A glutamate on a strand of the bacterial BrnT family toxin lay at the heart of this binding site, with tryptophans and tyrosines nearby. All three binding loops (CDRs) of the starting nanobody reached it.

Target sequence: MDFDFIWDDEKYQRVVADHAVRFYEVVSAFDDPNGYETNDPAGHSDRWLWVGQTVQGRILAVVYTEEELPLYRLITAFDAEGRWLDAYHQRQRI

Starting nanobody: EVQLVESGGGLVQPGGSLRLSCAASGFSLGDGYSIGWVRRAPGKGEELVARILPYDGDTYYADSVKGRFTISADISKNTAYLQMNSLRVEDTAVYYCARRGYDEETGRMKLIWGQGTLVTVSS

Predicted complex (target, then binder):
């Protein structure tokens, strides 16, 4: 079953302005077989963080919800840094 | 092949308990993806009930089940569980376990579910 994604337009425009991350990049990052899930950095219990690499090689951290599976509501996205980037490299697919 | 098989559903009276199991094959629950339980009740659509990251044990519960349901995973048995206590009539639904799976043919992540197990709470 394929995932579908939605992104509130105001939130998306802020992400583009603040982080230069486009929707198509987020979609490709979710298809990364080496990606991983973890908890929301702000501590919201209904949100999750996906760390994954885009087809162009950019490694993103994406905050999303799963309230309407298989529909993922995207919240924000930015370049993975620090512990998330380190964990991404440590979790390489074998 | 990636598969999830739910079991443990049945008929139970209000206030009763059931334990659902989700047996996974074709992948390890320790592989960094979460696994969760989704229920489909008449007129409600799909509701995420509970979710666990088996590697680090972090969990999520819907407000409607907090304090009554407990999700767990046993990586050595490749099985996730949902312990349901203090069951109510409104918990009646088909329960599915679900997680992500990578489809090499399409290069896409897909949501994998089992066939579901029916839970009926009725006096």
């Amino acid at each position: 079953m394929d995932f579908d994604f939605i992104w509130d337009d105001e939130k998306y425009q802020r992400v583009v302005a603040d982080h230069a991350v486009r929707f198509y990049e987020v979609v490709s990052a979710f298809d990364d077989p080496n990606g991983y899930e973890t908890n929301d950095p702000a501590g919201h219990s209904d949100r999750w963080l996906w760390v994954g690499q885009t087809v162009q090689g950019r490694i993103l951290a994406v905050v999303y919800t799963e309230e309407e599976l298989p529909l993922y509501r995207l919240i924000t996205a930015f370049d993975a840094e620090g512990r998330w980037l380190d964990a991404y490299h440590q979790r390489q697919r074998i | 092949e990636v598969q999830l098989v739910e079991s443990g559903g049945g008929l139970v009276q209000p206030g009763g308990s059931l334990r659902l199991s989700c047996a996974a094959s074709g992948f390890s629950l320790g592989d960094g993806y979460s696994i969760g339980w989704v229920r489909r009740a008449p007129g409600k659509g799909e509701e995420l009930v509970a979710r666990i990251l088996p590697y680090d044990g972090d969990t999520y519960y819907a407000d409607s089940v907090k304090g009554r349901f407990t999700i767990s995973a046993d990586i050595s048995k490749n099985t996730a569980y949902l312990q349901m206590n203090s069951l109510r009539v409104e918990d009646t639904a088909v329960y599915y376990c679900a997680r992500r799976g990578y489809d090499e043919e399409t290069g896409r992540m897909k949501l994998i579910w089992g066939q579901g197990t029916l839970v009926t709470v009725s006096s």

That glutamate was target Glu37. Every structure here was modeled, so read each effect on binding as a prediction, not a measurement. Each mutant was built on, and compared with, the best design so far, called the baseline.

## Mutant 1: Arg100Lys

The Arg100Lys variant was expected to bind far more strongly than the starting design. In CDR3, Arg100 had formed a salt bridge with target Glu37 amid aromatic side chains. Lysine kept that bridge and the hydrogen bonds to target Tyr64 and Tyr72, gave up Phe3 and added a bridge to Glu66. Nearby, binder Tyr102 settled against target Asp31. The slimmer cation may have suited this crowded pocket better, and it entered the baseline.

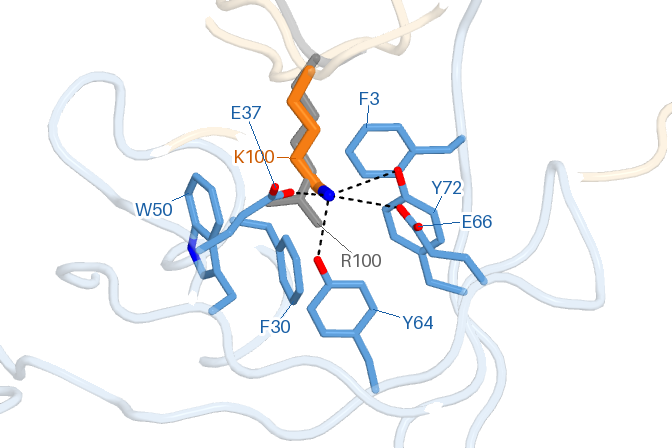
Arg100Lys, with the old side chain gray, the new one orange, and target residues including Glu37, Tyr64, Glu66 and Tyr72 blue. Only one of the repeated predictions is pictured each time, with dashes for its possible hydrogen bonds; a bond that most other predictions lack is treated as absent in the text.

## Mutant 2: Met109Ile

In our computational screen, Met109Ile was predicted to weaken binding greatly. This CDR3 methionine had rested against target Phe3 and Trp50 while its backbone hydrogen-bonded to Asp31. The mutant could not be placed reliably, so its contacts were unknown. Isoleucine branches near the backbone and perhaps could not follow methionine's flexible path between the rings.

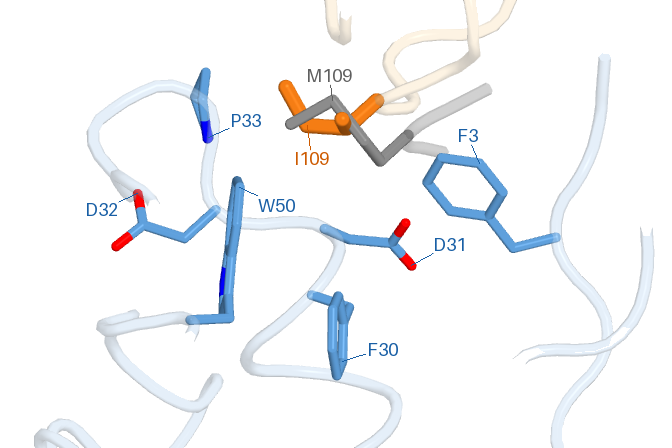
Met109Ile beside target Phe3, Asp31 and Trp50.

## Mutant 3: Tyr33Lys, Asp58Met, Lys100Glu, Arg108Lys

Together, Tyr33Lys, Asp58Met, Lys100Glu and Arg108Lys were likely a major setback. The old residues, spread over all three loops, had engaged target Trp50, Asn39, Glu37 and Asp31, respectively, and no dependable arrangement emerged without them. Lys100Glu was the natural suspect, since it would put an acid beside two target glutamates, but its effect was not isolated.

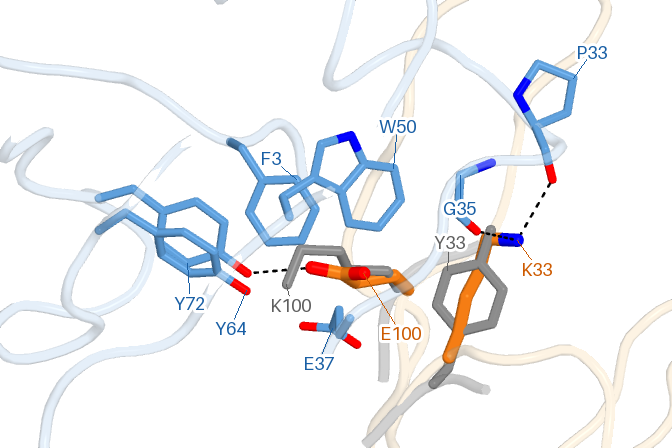
Lys100Glu and Tyr33Lys with target Pro33, Glu37 and Trp50.

## Mutant 4: Glu104Arg

Carrying Glu104Arg, the binder was essentially unchanged in predicted binding. Neither side chain made a lasting target contact from this CDR3 position, which probably explained why even a charge reversal mattered so little. The baseline kept Glu104.

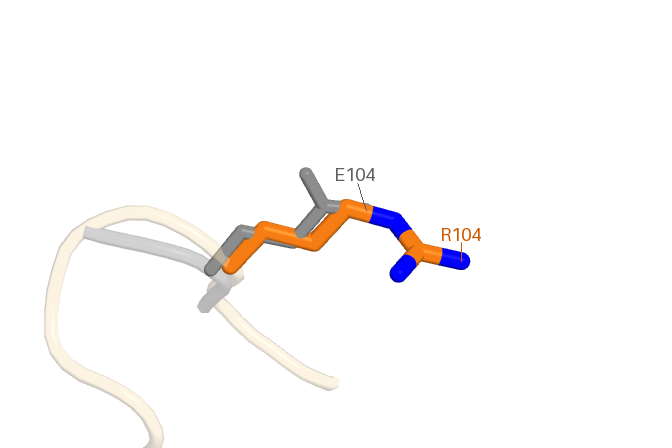
Glu104Arg, with no target residue close enough to draw.

## Mutant 5: Tyr33Arg

Introducing Tyr33Arg raised the binder's predicted affinity. The CDR1 tyrosine had leaned on target Trp50 and hydrogen-bonded to the backbone of Pro33. Arginine preserved both contacts and also reached the backbone of target Gly35. A flexible, positive hydrogen-bond donor plausibly suited this largely acidic surface, though the extra bond need not have been the cause. Arg33 was carried forward.

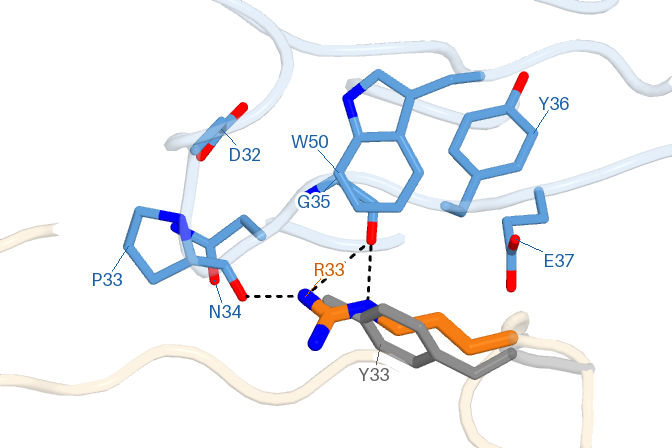
Tyr33Arg with target Pro33, Gly35 and Trp50.

## Mutant 6: Tyr55Trp

The model's output for Tyr55Trp was roughly unaltered binding. Neither ring engaged the target steadily from this CDR2 position, so the larger one apparently had nothing to add. Tyr55 stayed.

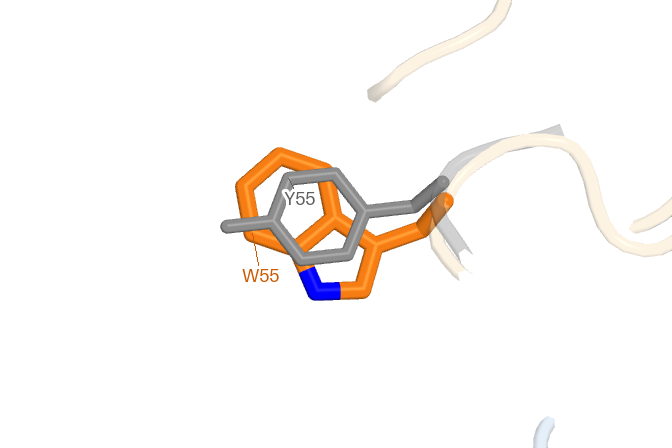
Tyr55Trp, with no target residue near enough to show.

## Mutant 7: Gly32Asp, Arg33Tyr, Arg51Phe, Tyr102Trp

The variant with Gly32Asp, Arg33Tyr, Arg51Phe and Tyr102Trp was expected to bind far more weakly than the baseline. Its placement was too uncertain to yield contacts. In CDR2, phenylalanine could not replace the salt bridges from Arg51 to target Glu37 and Glu66. Binder Asp32 also brought negative charge to where glycine had paired with the Glu37 backbone, and Trp102 added bulk by target Asp31 and Pro33. Any of these, or the loss of Arg33, could have contributed.

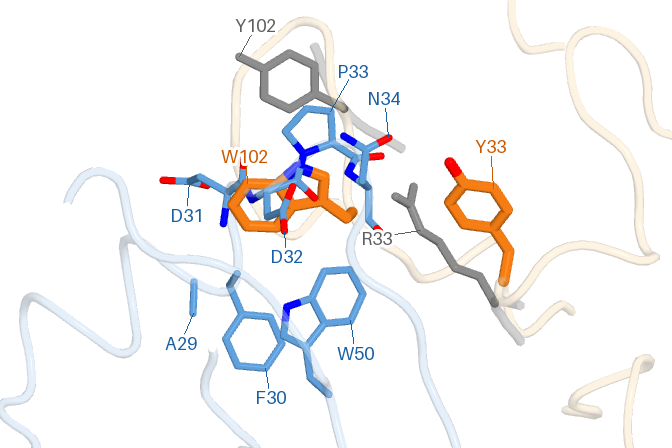
Tyr102Trp and Arg33Tyr laid onto the earlier design's pose, near target Asp31, Pro33 and Trp50.

## Mutant 8: Arg33Tyr, Ser34Asn, Gly107Asn, Lys110Arg

Our screen predicted that Arg33Tyr, Ser34Asn, Gly107Asn and Lys110Arg would together weaken binding sharply. Yet the mutated positions kept their contacts, and even tyrosine now reached target Gly35. In CDR1, the larger Asn34 still hydrogen-bonded to target Glu37 but also pressed against it and Trp48. Elsewhere, binder Arg51 lost target Tyr64, and binder Tyr102 lost target Asp31. Crowding around Glu37 was one possible reading, but no single mutation could be blamed.

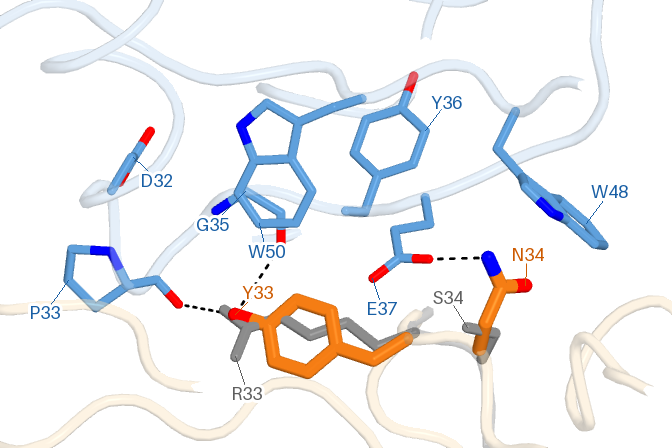
Arg33Tyr and Ser34Asn with target Gly35, Glu37, Trp48 and Trp50.

## Mutant 9: Tyr102Lys

Tyr102Lys was likely a large step backward. The CDR3 ring had lain against target Asp31 and Pro33, whereas lysine found no stable partner. Binder Lys110 also lost its salt bridge to target Asp2, and binder Asp103 came close to that same acid. This patch seemed to need a broad packing surface more than another positive charge.

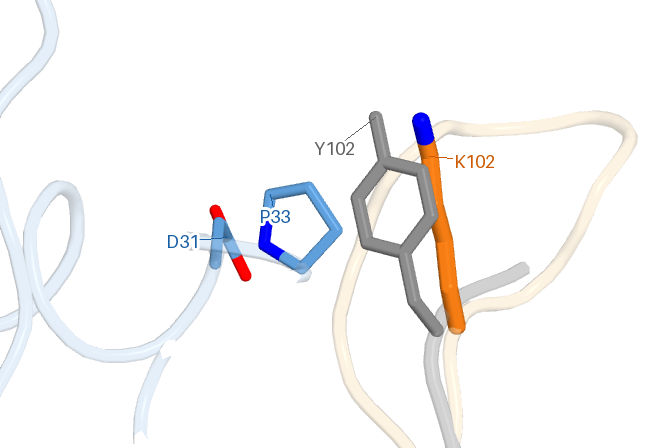
Tyr102Lys beside target Asp31 and Pro33.

## Mutant 10: Lys110Arg

With Lys110Arg, the binder about matched the baseline in modeled binding. Either cation bridged from CDR3 to target Asp2, suggesting that charge mattered more than shape here. This also made the mutation an unlikely sole cause of the result for mutant 8. Lys110 was retained.

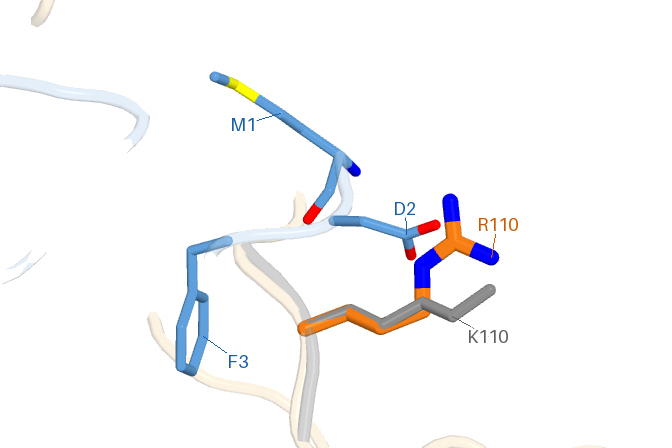
Lys110Arg with target Met1, Asp2 and Phe3.

## Mutant 11: Lys100Arg

Introducing Lys100Arg lowered predicted affinity steeply, mirroring mutant 1. This time arginine bridged to both target Glu37 and Glu66, so the second salt bridge could not by itself explain lysine's advantage. Arginine touched target Phe3 in place of Phe30, and binder Tyr102 lost target Asp31. Its wider tip may have disturbed the neighboring CDR3 packing.

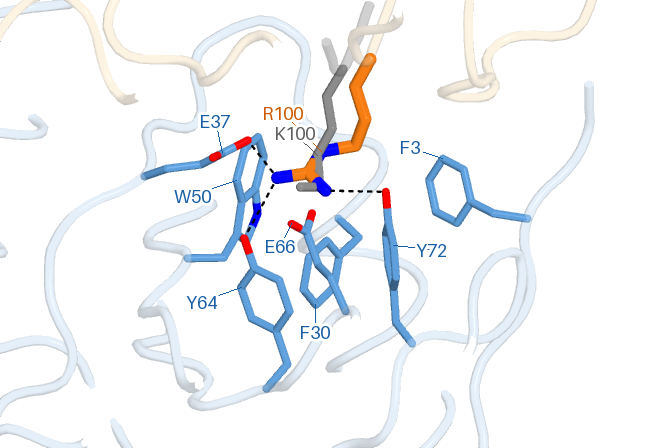
Lys100Arg among target Phe3, Phe30, Glu37 and Glu66.

## Mutant 12: Gly32Lys, Asp56Thr, Asp58Ser, Arg108Thr

For Gly32Lys, Asp56Thr, Asp58Ser and Arg108Thr, the model returned improved binding. In CDR1, Lys32 kept the backbone pairing with target Glu37 and added packing against Tyr36. In CDR2, Asp56 had only grazed target Thr38, whereas threonine hydrogen-bonded to Asn39 and rested on it. Binder Ser58 kept a bond to Asn39 and met target Trp48, which binder Tyr60 released.

Binder Tyr55 now hydrogen-bonded to target Thr38 and the Glu37 backbone, while CDR3 position 108 traded its salt bridge with target Asp31 for packing. Removing two acids facing an acidic target may have helped, but the credit belonged to the set, and all four joined the baseline.

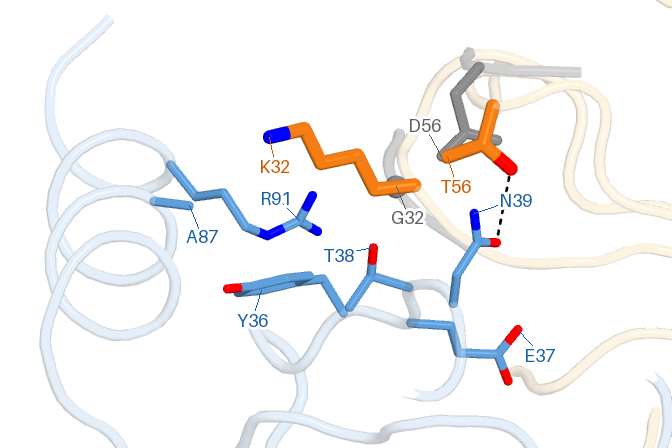
Gly32Lys and Asp56Thr with target Tyr36, Glu37, Thr38 and Asn39.

## Mutant 13: Arg51Ser

The Arg51Ser variant was expected to bind much more weakly than the baseline. Arginine had bridged target Glu37 and Glu66, hydrogen-bonded to Tyr64 and lain against Trp48. Serine merely brushed target Leu69, the binder shifted, and its Lys100 lost the bridge to Glu66. The long CDR2 cation therefore appeared to anchor the binder's position.

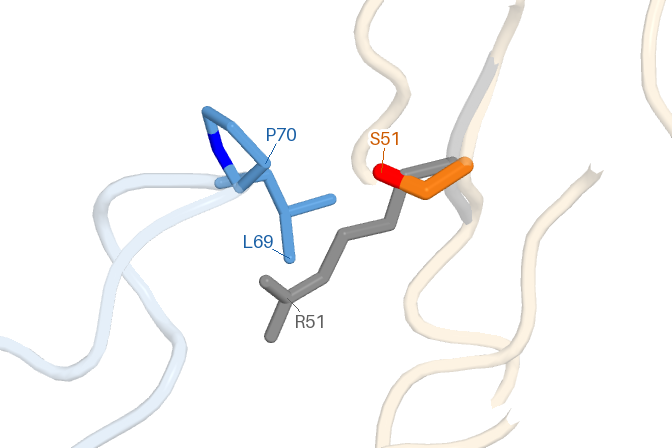
Arg51Ser near target Leu69 and Pro70, with the old binder laid onto the new pose.

## Mutant 14: Lys32Val

In the screen, Lys32Val was predicted to weaken binding severely. Lysine had lain along target Tyr36 while pairing with the Glu37 backbone, and no trustworthy complex emerged with valine. Since glycine had also supported that pairing, lost side-chain length seemed an incomplete explanation. Branching beside the backbone may have interfered.

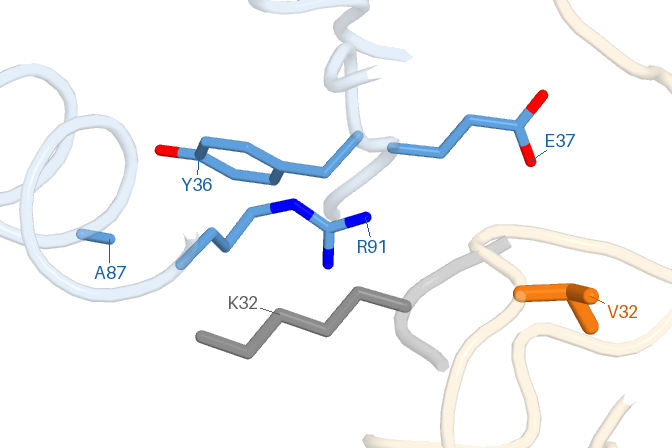
Lys32Val laid onto the earlier design's pose, beside target Tyr36 and Glu37.

## Mutant 15: Asp31Ala, Arg51Asn, Thr56Leu, Met109Val

Combining Asp31Ala, Arg51Asn, Thr56Leu and Met109Val was likely a serious setback. The binder sat differently: its residue 51 left the target glutamates for Phe3, residue 56 left target Asn39, and residue 109 moved to target Phe23, Tyr24 and Val27. Binder position 31, in CDR1, had no steady partner either way. Losing Arg51 might have sufficed, as mutant 13 suggested, but the effects were not separated.

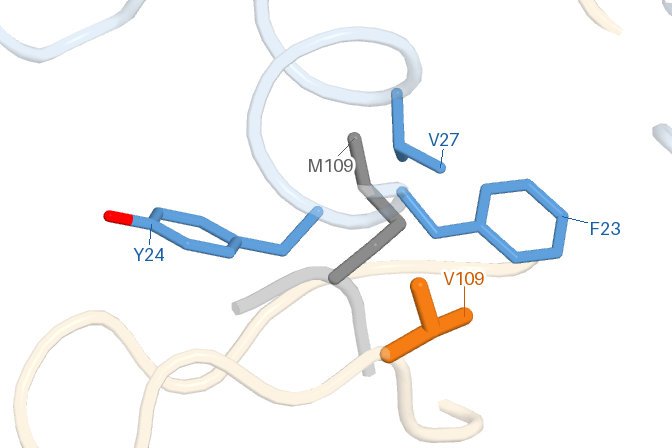
Met109Val near target Phe23, Tyr24 and Val27, with the old binder laid onto the new pose.

## Mutant 16: Arg33Lys, Thr56Asn, Lys100Arg, Lys110Val

Carrying Arg33Lys, Thr56Asn, Lys100Arg and Lys110Val, the binder was heavily impaired in predicted binding. Its Lys33 lacked the bond to target Pro33, Asn56 bonded to target Asn39 without packing, and Val110 exchanged the bridge to target Asp2 for contact with Met1. With Arg100, binder Tyr102 again lost target Asp31. Lys100Arg had been costly alone, though the others may have added to the loss.

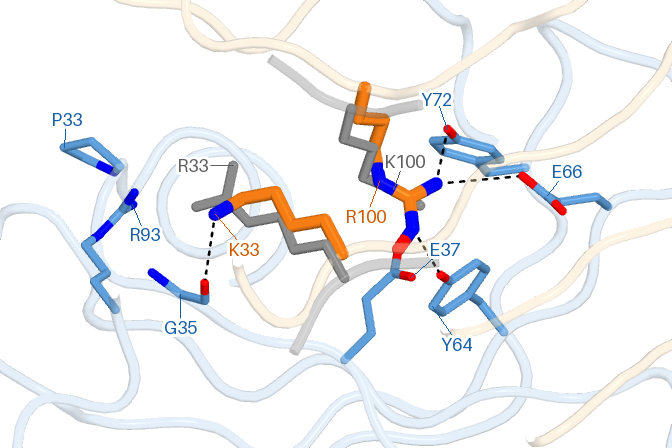
Lys100Arg and Arg33Lys with target Pro33, Gly35, Glu37 and Glu66.

## What the predictions favored

Mutant 12 was the best design, with a confidently modeled interface and far better predicted binding than the start. It carried Gly32Lys, Tyr33Arg, Asp56Thr, Asp58Ser, Arg100Lys and Arg108Thr.

Final nanobody: EVQLVESGGGLVQPGGSLRLSCAASGFSLGDKRSIGWVRRAPGKGEELVARILPYTGSTYYADSVKGRFTISADISKNTAYLQMNSLRVEDTAVYYCARKGYDEETGTMKLIWGQGTLVTVSS

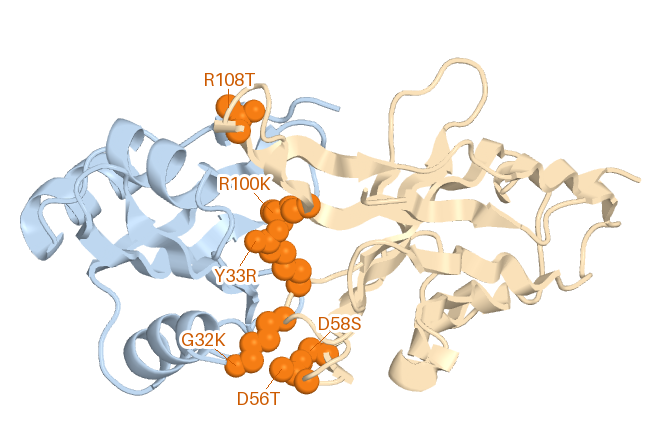
The final complex, with the target pale blue, the binder pale orange and the side chains that differ from the start as orange spheres.

Above all, the predictions favored two binder cations facing target Glu37 and Glu66: arginine at 51 and lysine, specifically, at 100. Around them, they favored arginine at 33 reaching the target backbone, tyrosine at 102 against target Asp31 and Pro33, and flexible methionine at 109 against target Phe3 and Trp50. Either cation at 110 served target Asp2. Lysine at 32 and small, neutral hydroxyl side chains at 56, 58 and 108 were favored as a group.

The changes to avoid, by these predictions, were removing the long cation at 51, widening the one at 100, replacing the ring at 102 with lysine, and branching near the backbone at 32 or 109. Mutating side chains that had no steady target contact offered no predicted gain.